Designing a nanobody against Klebsiella pneumoniae primosomal protein I

A largely helical surface that mixes acidic side chains with prolines and aliphatic residues poses a chemical problem: a binder must cover the nonpolar parts without leaving charged groups short of partners. Here that surface belongs to primosomal protein I of Klebsiella pneumoniae, and the binder is a nanobody. Every structure and outcome below is a computer prediction, not a measurement.

Target: MARIRTVKPEFWTDEKVVECSIPARLLFIGLFNFANDMGCLERSPKRLKMQIFPADALDCEPLIQELITHGLLIEYSVNDVCYLQIKGFP

Starting nanobody: QVQLVESGGGLVQAGGSLRLSCAASGFTISSENNYWYRQAPGKEREWVAAIYRRSGKTEYADSVKGRFTISRDNAKNTVYLQMNSLKPEDTAVYYCYVVSLIEYWGQGTQVTVSA

Predicted complex (target, then binder):
Amino acid sequence: MARIRTVKPEFWTDEKVVECSIPARLLFIGLFNFANDMGCLERSPKRLKMQIFPADALDCEPLIQELITHGLLIEYSVNDVCYLQIKGFP
Amino acid sequence: QVQLVESGGGLVQAGGSLRLSCAASGFTISSENNYWYRQAPGKEREWVAAIYRRSGKTEYADSVKGRFTISRDNAKNTVYLQMNSLKPEDTAVYYCYVVSLIEYWGQGTQVTVSA
Repeated sequence: MARIRTVKPEFWTDEKVVECSIPARLLFIGLFNFANDMGCLERSPKRLKMQIFPADALDCEPLIQELITHGLLIEYSVNDVCYLQIKGFP
Repeated sequence: QVQLVESGGGLVQAGGSLRLSCAASGFTISSENNYWYRQAPGKEREWVAAIYRRSGKTEYADSVKGRFTISRDNAKNTVYLQMNSLKPEDTAVYYCYVVSLIEYWGQGTQVTVSA
């Protein structure tokens, strides 16, 4: 279930965030609205594309990987289903 | 206008090597993340490798890790994919890819690996 979530002012100057591309930062903020209260969601690039970038020709897979590589997301699996956890979840 | 032009594809025997090039124009390659994708016949396009704009960190799909190396030459505004220990399953059209505010794809270069 989508929720209203906040972005702290410190997000914009965070050393991990500034290493990411602008589309990856936008995806990351969008994840705040679709994660559960523990900051977790299913790793579904197709669903995220439809939810966050419905009118854009973007592939979310490289954006998700970029966020993982720069330490903003943690990837994990439960029963062969992949999930994401938002680090520093508001 | 952003353009990405791949080259260096061809026919190679299993165990061989190829180096793909992606010449970029209309932007500076170090200002954006650079990716390689590939598409085998009848399959969806899949991510292969990434090199990140600020950190210079690289990431690889599990299927190519240890065999492929992505790199860039900022002076030539070119991204490379060094492909070693090639296997028949690496046969595909290889594309370079950039996403800034919108997506840019190259035209693709064919790599065919014979048994």

Numbering runs sequentially along each chain, without an antibody scheme. Each design mutates the best binder so far, the incumbent. The first incumbent is the starting nanobody, which has no reliably modelled binding position.

Design 1. Grafting L101V and E103N onto the incumbent leaves its predicted grip about the same. These CDR3 mutations shorten two side chains and remove a charge, but neither version docks convincingly, so there are no contacts to compare. The incumbent stays.

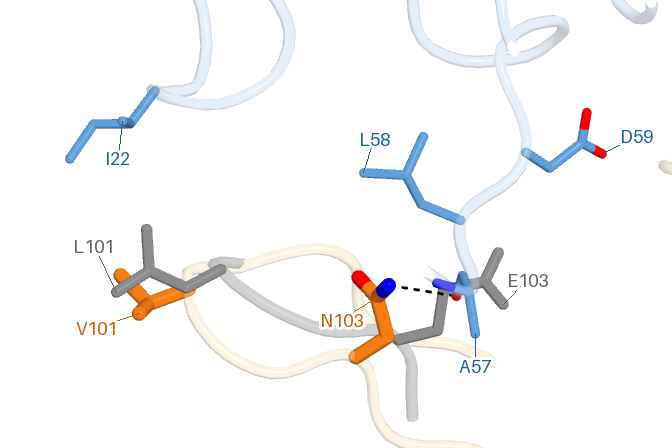
L101V and E103N near target Ile22, Leu58 and Asp59, with old side chains gray, new ones orange and target residues blue. Throughout, dashed lines are the polar contacts of just the one model drawn; a bond that most other predictions lack is treated as absent in the text.

Design 2. It seems that R54K in CDR2 with S100D in CDR3 is unfavorable to predicted binding. The first keeps a positive charge and the second adds a negative one. With placement still uncertain, contacts cannot explain the decline, and both are dropped.

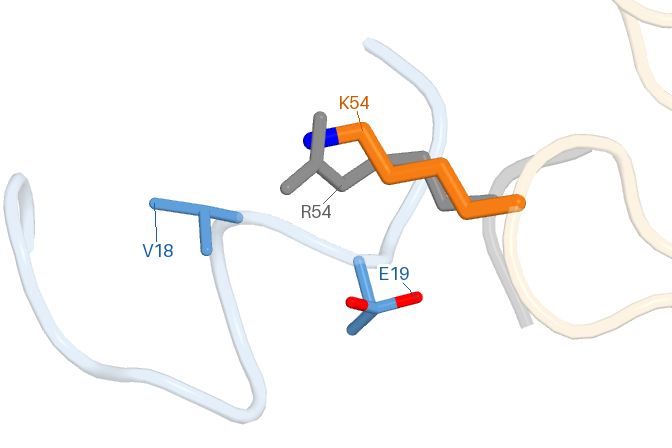
R54K near target Val18 and Glu19.

Design 3. E32Y likely makes the nanobody a tighter binder than the incumbent, in the model. A defined pose now emerges, although Tyr32 in CDR1 makes no consistent target contact. Removing a negative charge may ease the approach to an acidic surface, or the ring may settle the loop. E32Y is carried forward.

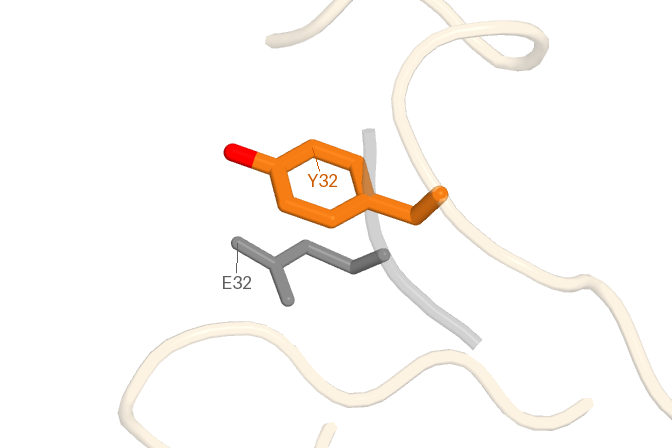
E32Y, with no target residue close enough to draw.

Design 4. Carrying N33D and I102R, the binder is severely impaired in predicted binding. In the incumbent, Asn33 of CDR1 hydrogen-bonds to the target's Glu19 backbone and His70, while Ile102 of CDR3 grazes target Leu58. With both positions charged, the pose becomes unreliable. Their effects cannot be separated, and neither is kept.

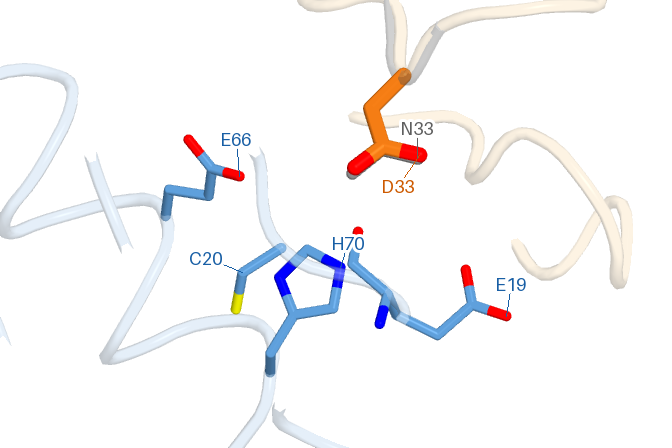
N33D, laid onto the earlier design's pose, near target Glu19, Glu66 and His70.

Design 5. With R53K and E103Q included, the binder is expected to outbind the incumbent. Lys53 in CDR2 keeps arginine's hydrogen bond to the target's Val18 backbone and adds one to the Glu19 backbone, though it remains near the like-charged target Arg25. Gln103 preserves glutamate's packing on target Leu58 and Asp59 and its bond to the Asp59 backbone, while removing a negative charge beside that acid. Either change could help, and both are carried forward.

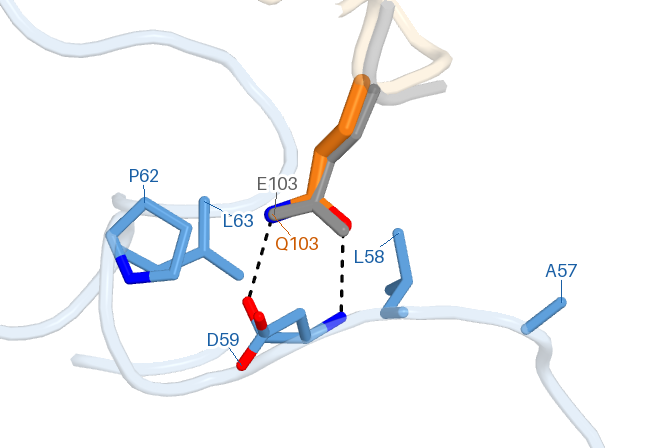
E103Q near target Leu58, Asp59 and Leu63.

Design 6. Grafting R54K alone onto the incumbent leaves its modelled grip essentially unchanged. Lysine still rests against target Glu19 but loses arginine's salt bridge to target Glu15, which suggests that this bridge contributes little. Arg54 stays.

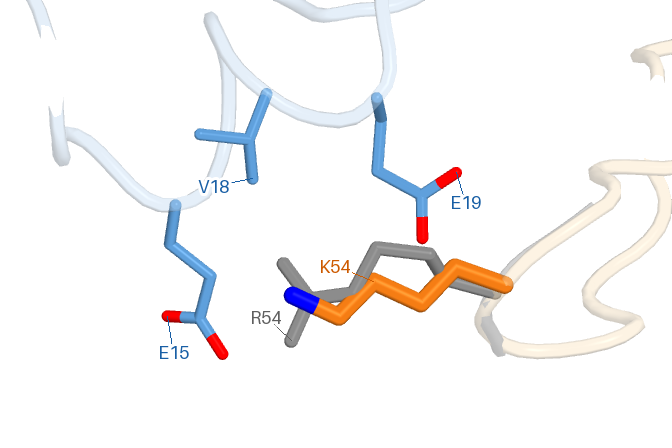
R54K near target Glu15, Val18 and Glu19.

Design 7. L101V with Q103T appears highly unfavorable to predicted binding. The incumbent's Leu101 lies against target Ile22, and its Gln103 engages target Leu58 and Asp59. The mutant no longer docks reliably, perhaps because shorter, β-branched side chains cannot reach those partners. Both mutations are discarded.

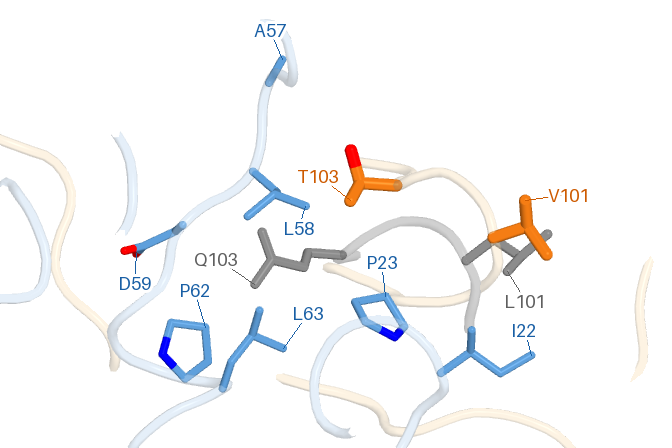
L101V and Q103T near target Ile22, Leu58 and Asp59.

Design 8. S55T likely makes the binder neither tighter nor looser in the prediction. Ser55 in CDR2 bonds through its backbone to target Glu19, whereas Thr55 has no lasting contact. Hydrogen bonds from binder Asn33 to target His70 and from binder Tyr52 to the target's Thr69 backbone also vanish, so these bonds seem dispensable. The incumbent stays.

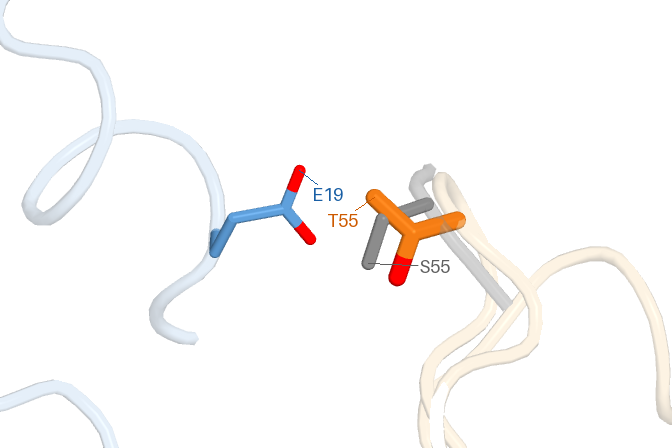
S55T near target Glu19.

Design 9. Carrying Y52M and V99L, the binder falls far below the incumbent in predicted binding. Tyr52 in CDR2 covers target His70 and bonds to the Thr69 backbone, while Val99 in CDR3 fits against target Ser21 and Pro23. The mutant has no dependable pose. Leucine may crowd valine's place, or methionine may be too flexible; neither is kept.

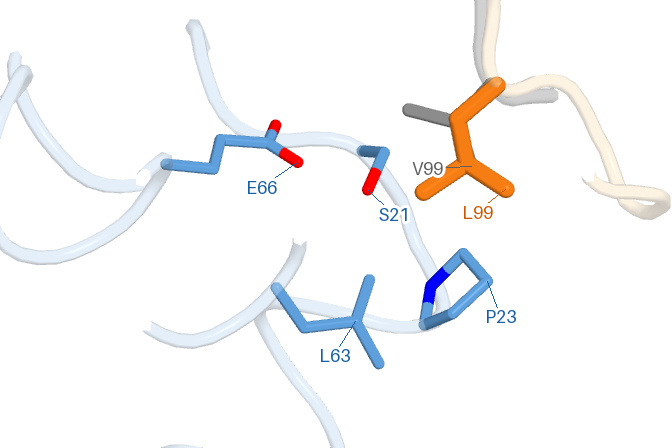
V99L near target Ser21, Pro23, Leu63 and Glu66.

Design 10. As long as Y35F and Y97L are included, the binder is predicted to underperform the incumbent. Tyr35 in CDR1 brushes target Glu66 and His70, whereas Phe35 packs on Glu66 alone. Leu97 in CDR3 still meets target Pro62, but without an aromatic face, which often suits proline. Contacts shift elsewhere too: binder Arg45 gains a salt bridge to target Asp59, and binder Trp47 leaves target Thr69. No single cause stands out, and the pair is dropped.

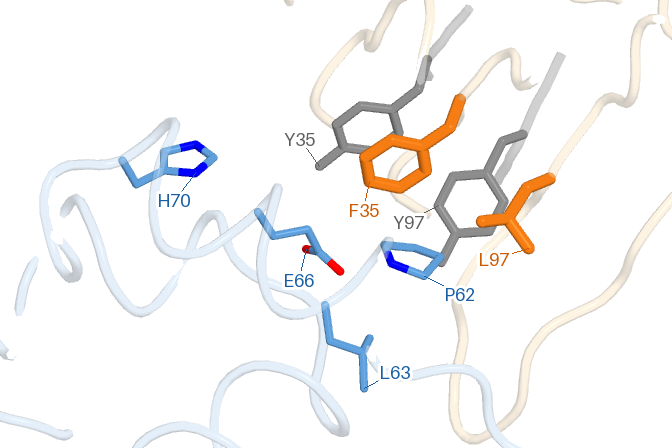
Y35F and Y97L near target Pro62, Glu66 and His70.

Design 11. Grafting N34M onto the incumbent improves its predicted grip. Neither residue at this CDR1 position touches the target consistently, so contacts do not explain the gain. Methionine may support the loop from within. N34M is carried forward.

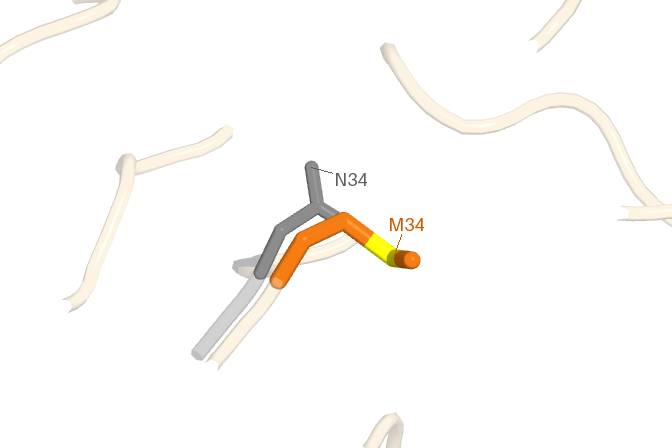
N34M, with no target residue close enough to draw.

Design 12. It seems that N33D by itself is unfavorable to modelled binding. Asp33 trades asparagine's hydrogen bond to the target's Glu19 backbone for one to His70, and sits near target Glu66. Aspartate lacks the amide donor, and the like charges probably repel. Binder Lys53 gains contacts with target Glu19, apparently without compensating. Asn33 stays.

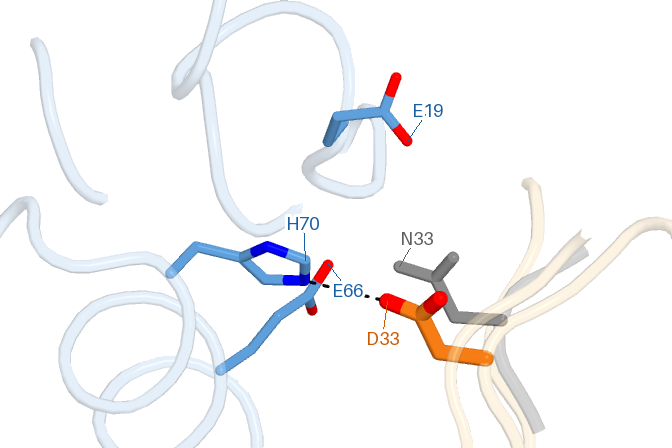
N33D near target Glu19, Glu66 and His70.

Design 13. Y35K is predicted to make a much looser binder than the incumbent. Lysine only skims target Pro62 and Glu66, forming no salt bridge, and binder Trp47 loses target Thr69. A positive charge near an acid evidently need not replace a ring that may help shape the binding face. Tyr35 stays.

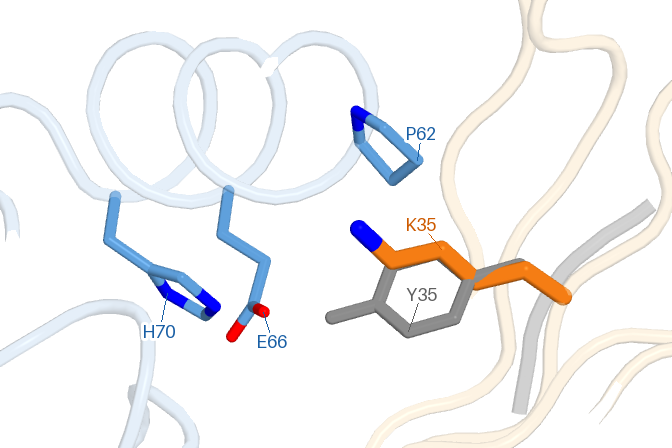
Y35K near target Pro62, Glu66 and His70.

Design 14. Carrying N33D and Y35F, the binder is impaired in computed binding. Asp33 again bonds to target His70 beside the like-charged Glu66, and binder Lys53 bonds to the target's Glu19 backbone. Phe35 brushes Glu66 but loses tyrosine's light touch on His70. Removing the hydroxyl does not rescue N33D, and the incumbent stays.

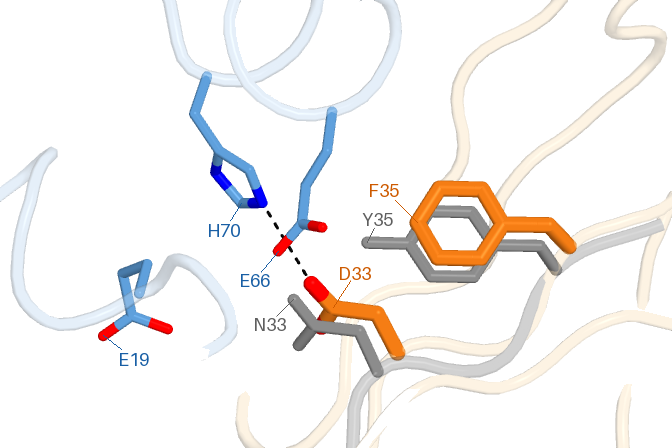
N33D and Y35F near target Glu19, Glu66 and His70.

Design 15. With Y52E and Y97L included, the binder is expected to trail the incumbent badly. Glu52 keeps tyrosine's packing on target His70 and adds a hydrogen bond to it, but brings negative charge near target Glu19. Leu97 still contacts target Pro62, while binder Trp47 leaves target Thr69. Repulsion is plausible, although Y97L may share the cost. Both are dropped.

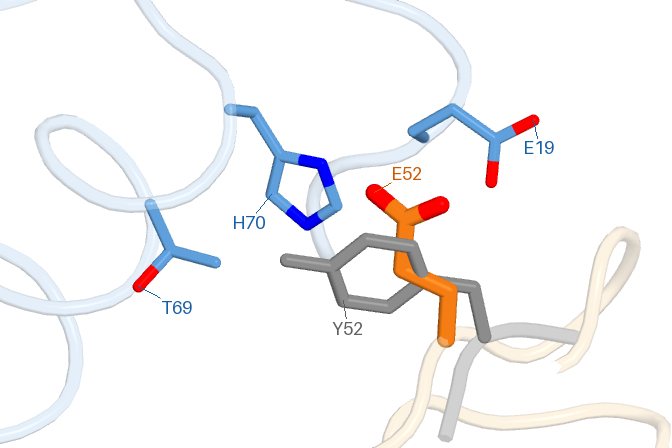
Y52E near target Glu19, Thr69 and His70.

Design 16. Grafting N33D and Y52L onto the incumbent improves its predicted grip. Leu52 packs on target Thr69 as well as His70, where the incumbent's tyrosine packs only on His70. Asp33 bonds to His70 and still neighbors target Glu66; binder Lys53 gains contacts with target Glu19, and binder Trp47 loses target Thr69. Since N33D alone weakens this same incumbent in the model, leucine appears to make the difference, although it is untested without Asp33. Both are carried forward.

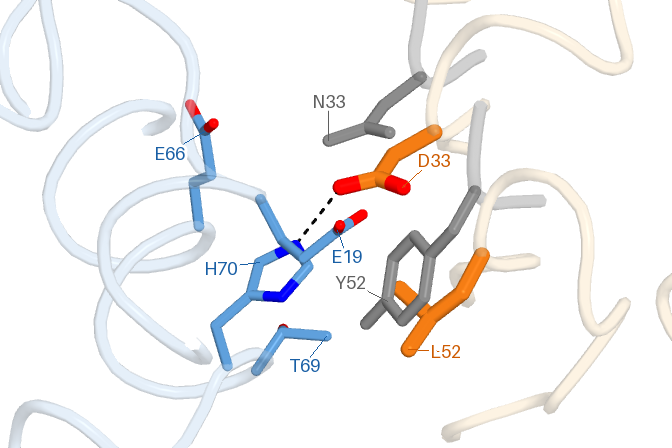
N33D and Y52L near target Glu19, Glu66, Thr69 and His70.

Design 17. Q103H appears unfavorable to predicted binding. Histidine keeps glutamine's contacts with target Leu58 and Asp59 and reaches Leu63 too. Elsewhere, binder Glu59 meets target Thr69, but binder Val99 loses target Ser21. The rigid ring may displace CDR3, so added contact need not mean better fit. Gln103 stays.

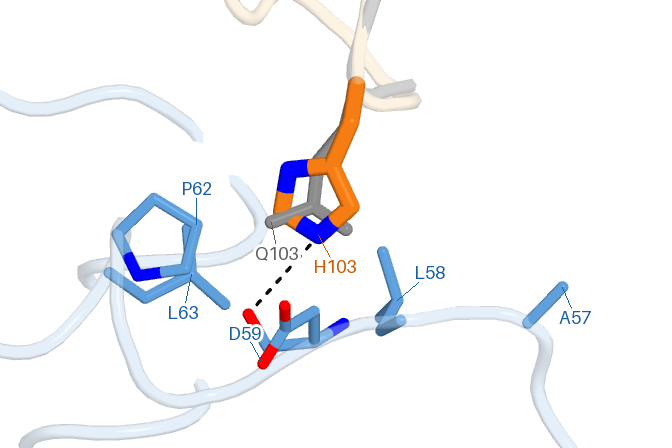
Q103H near target Leu58, Asp59 and Leu63.

Design 16 is the best overall. With E32Y, N33D, N34M, Y52L, R53K and E103Q, it has a confidently modelled interface and is predicted to bind far better than the starting nanobody.

Final nanobody: QVQLVESGGGLVQAGGSLRLSCAASGFTISSYDMYWYRQAPGKEREWVAAILKRSGKTEYADSVKGRFTISRDNAKNTVYLQMNSLKPEDTAVYYCYVVSLIQYWGQGTQVTVSA

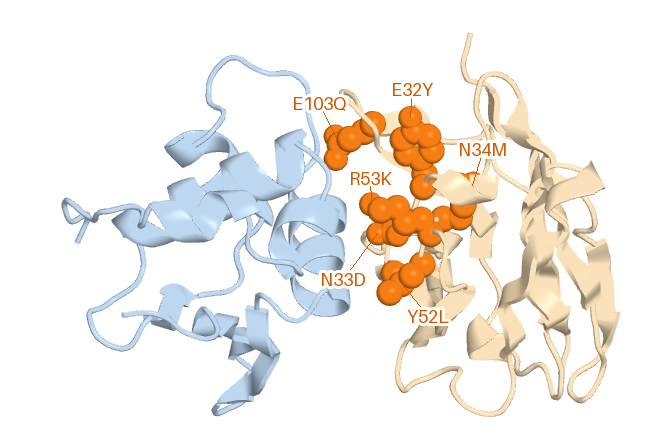
The final complex, with the target pale blue, the binder pale orange and side chains that differ from the start as orange spheres.

For this target, the predictions favor aromatic binder residues around its Pro62 (Tyr37, Tyr97 and Trp105), with Tyr35 against its Glu66 and Trp47 against its Gln65. They favor aliphatic side chains of suitable size: Val99 on target Ser21 and Pro23, Leu101 on target Ile22, and Leu52 on target Thr69 and His70. Binder Lys53 and Arg54 form salt bridges with target Glu19, while neutral Gln103 bonds to the target's Asp59 backbone. Binder Tyr32 and Met34 seem to help indirectly.

The predictions disfavor lysine at binder position 35 and histidine at 103. Paired mutations also caution against shortening 101 and 103, enlarging 99, removing the ring at 97, or charging 52 or 102. Acids near the target's glutamates are best treated warily: Asp33, despite its bond to target His70, is favored only in the company of Leu52.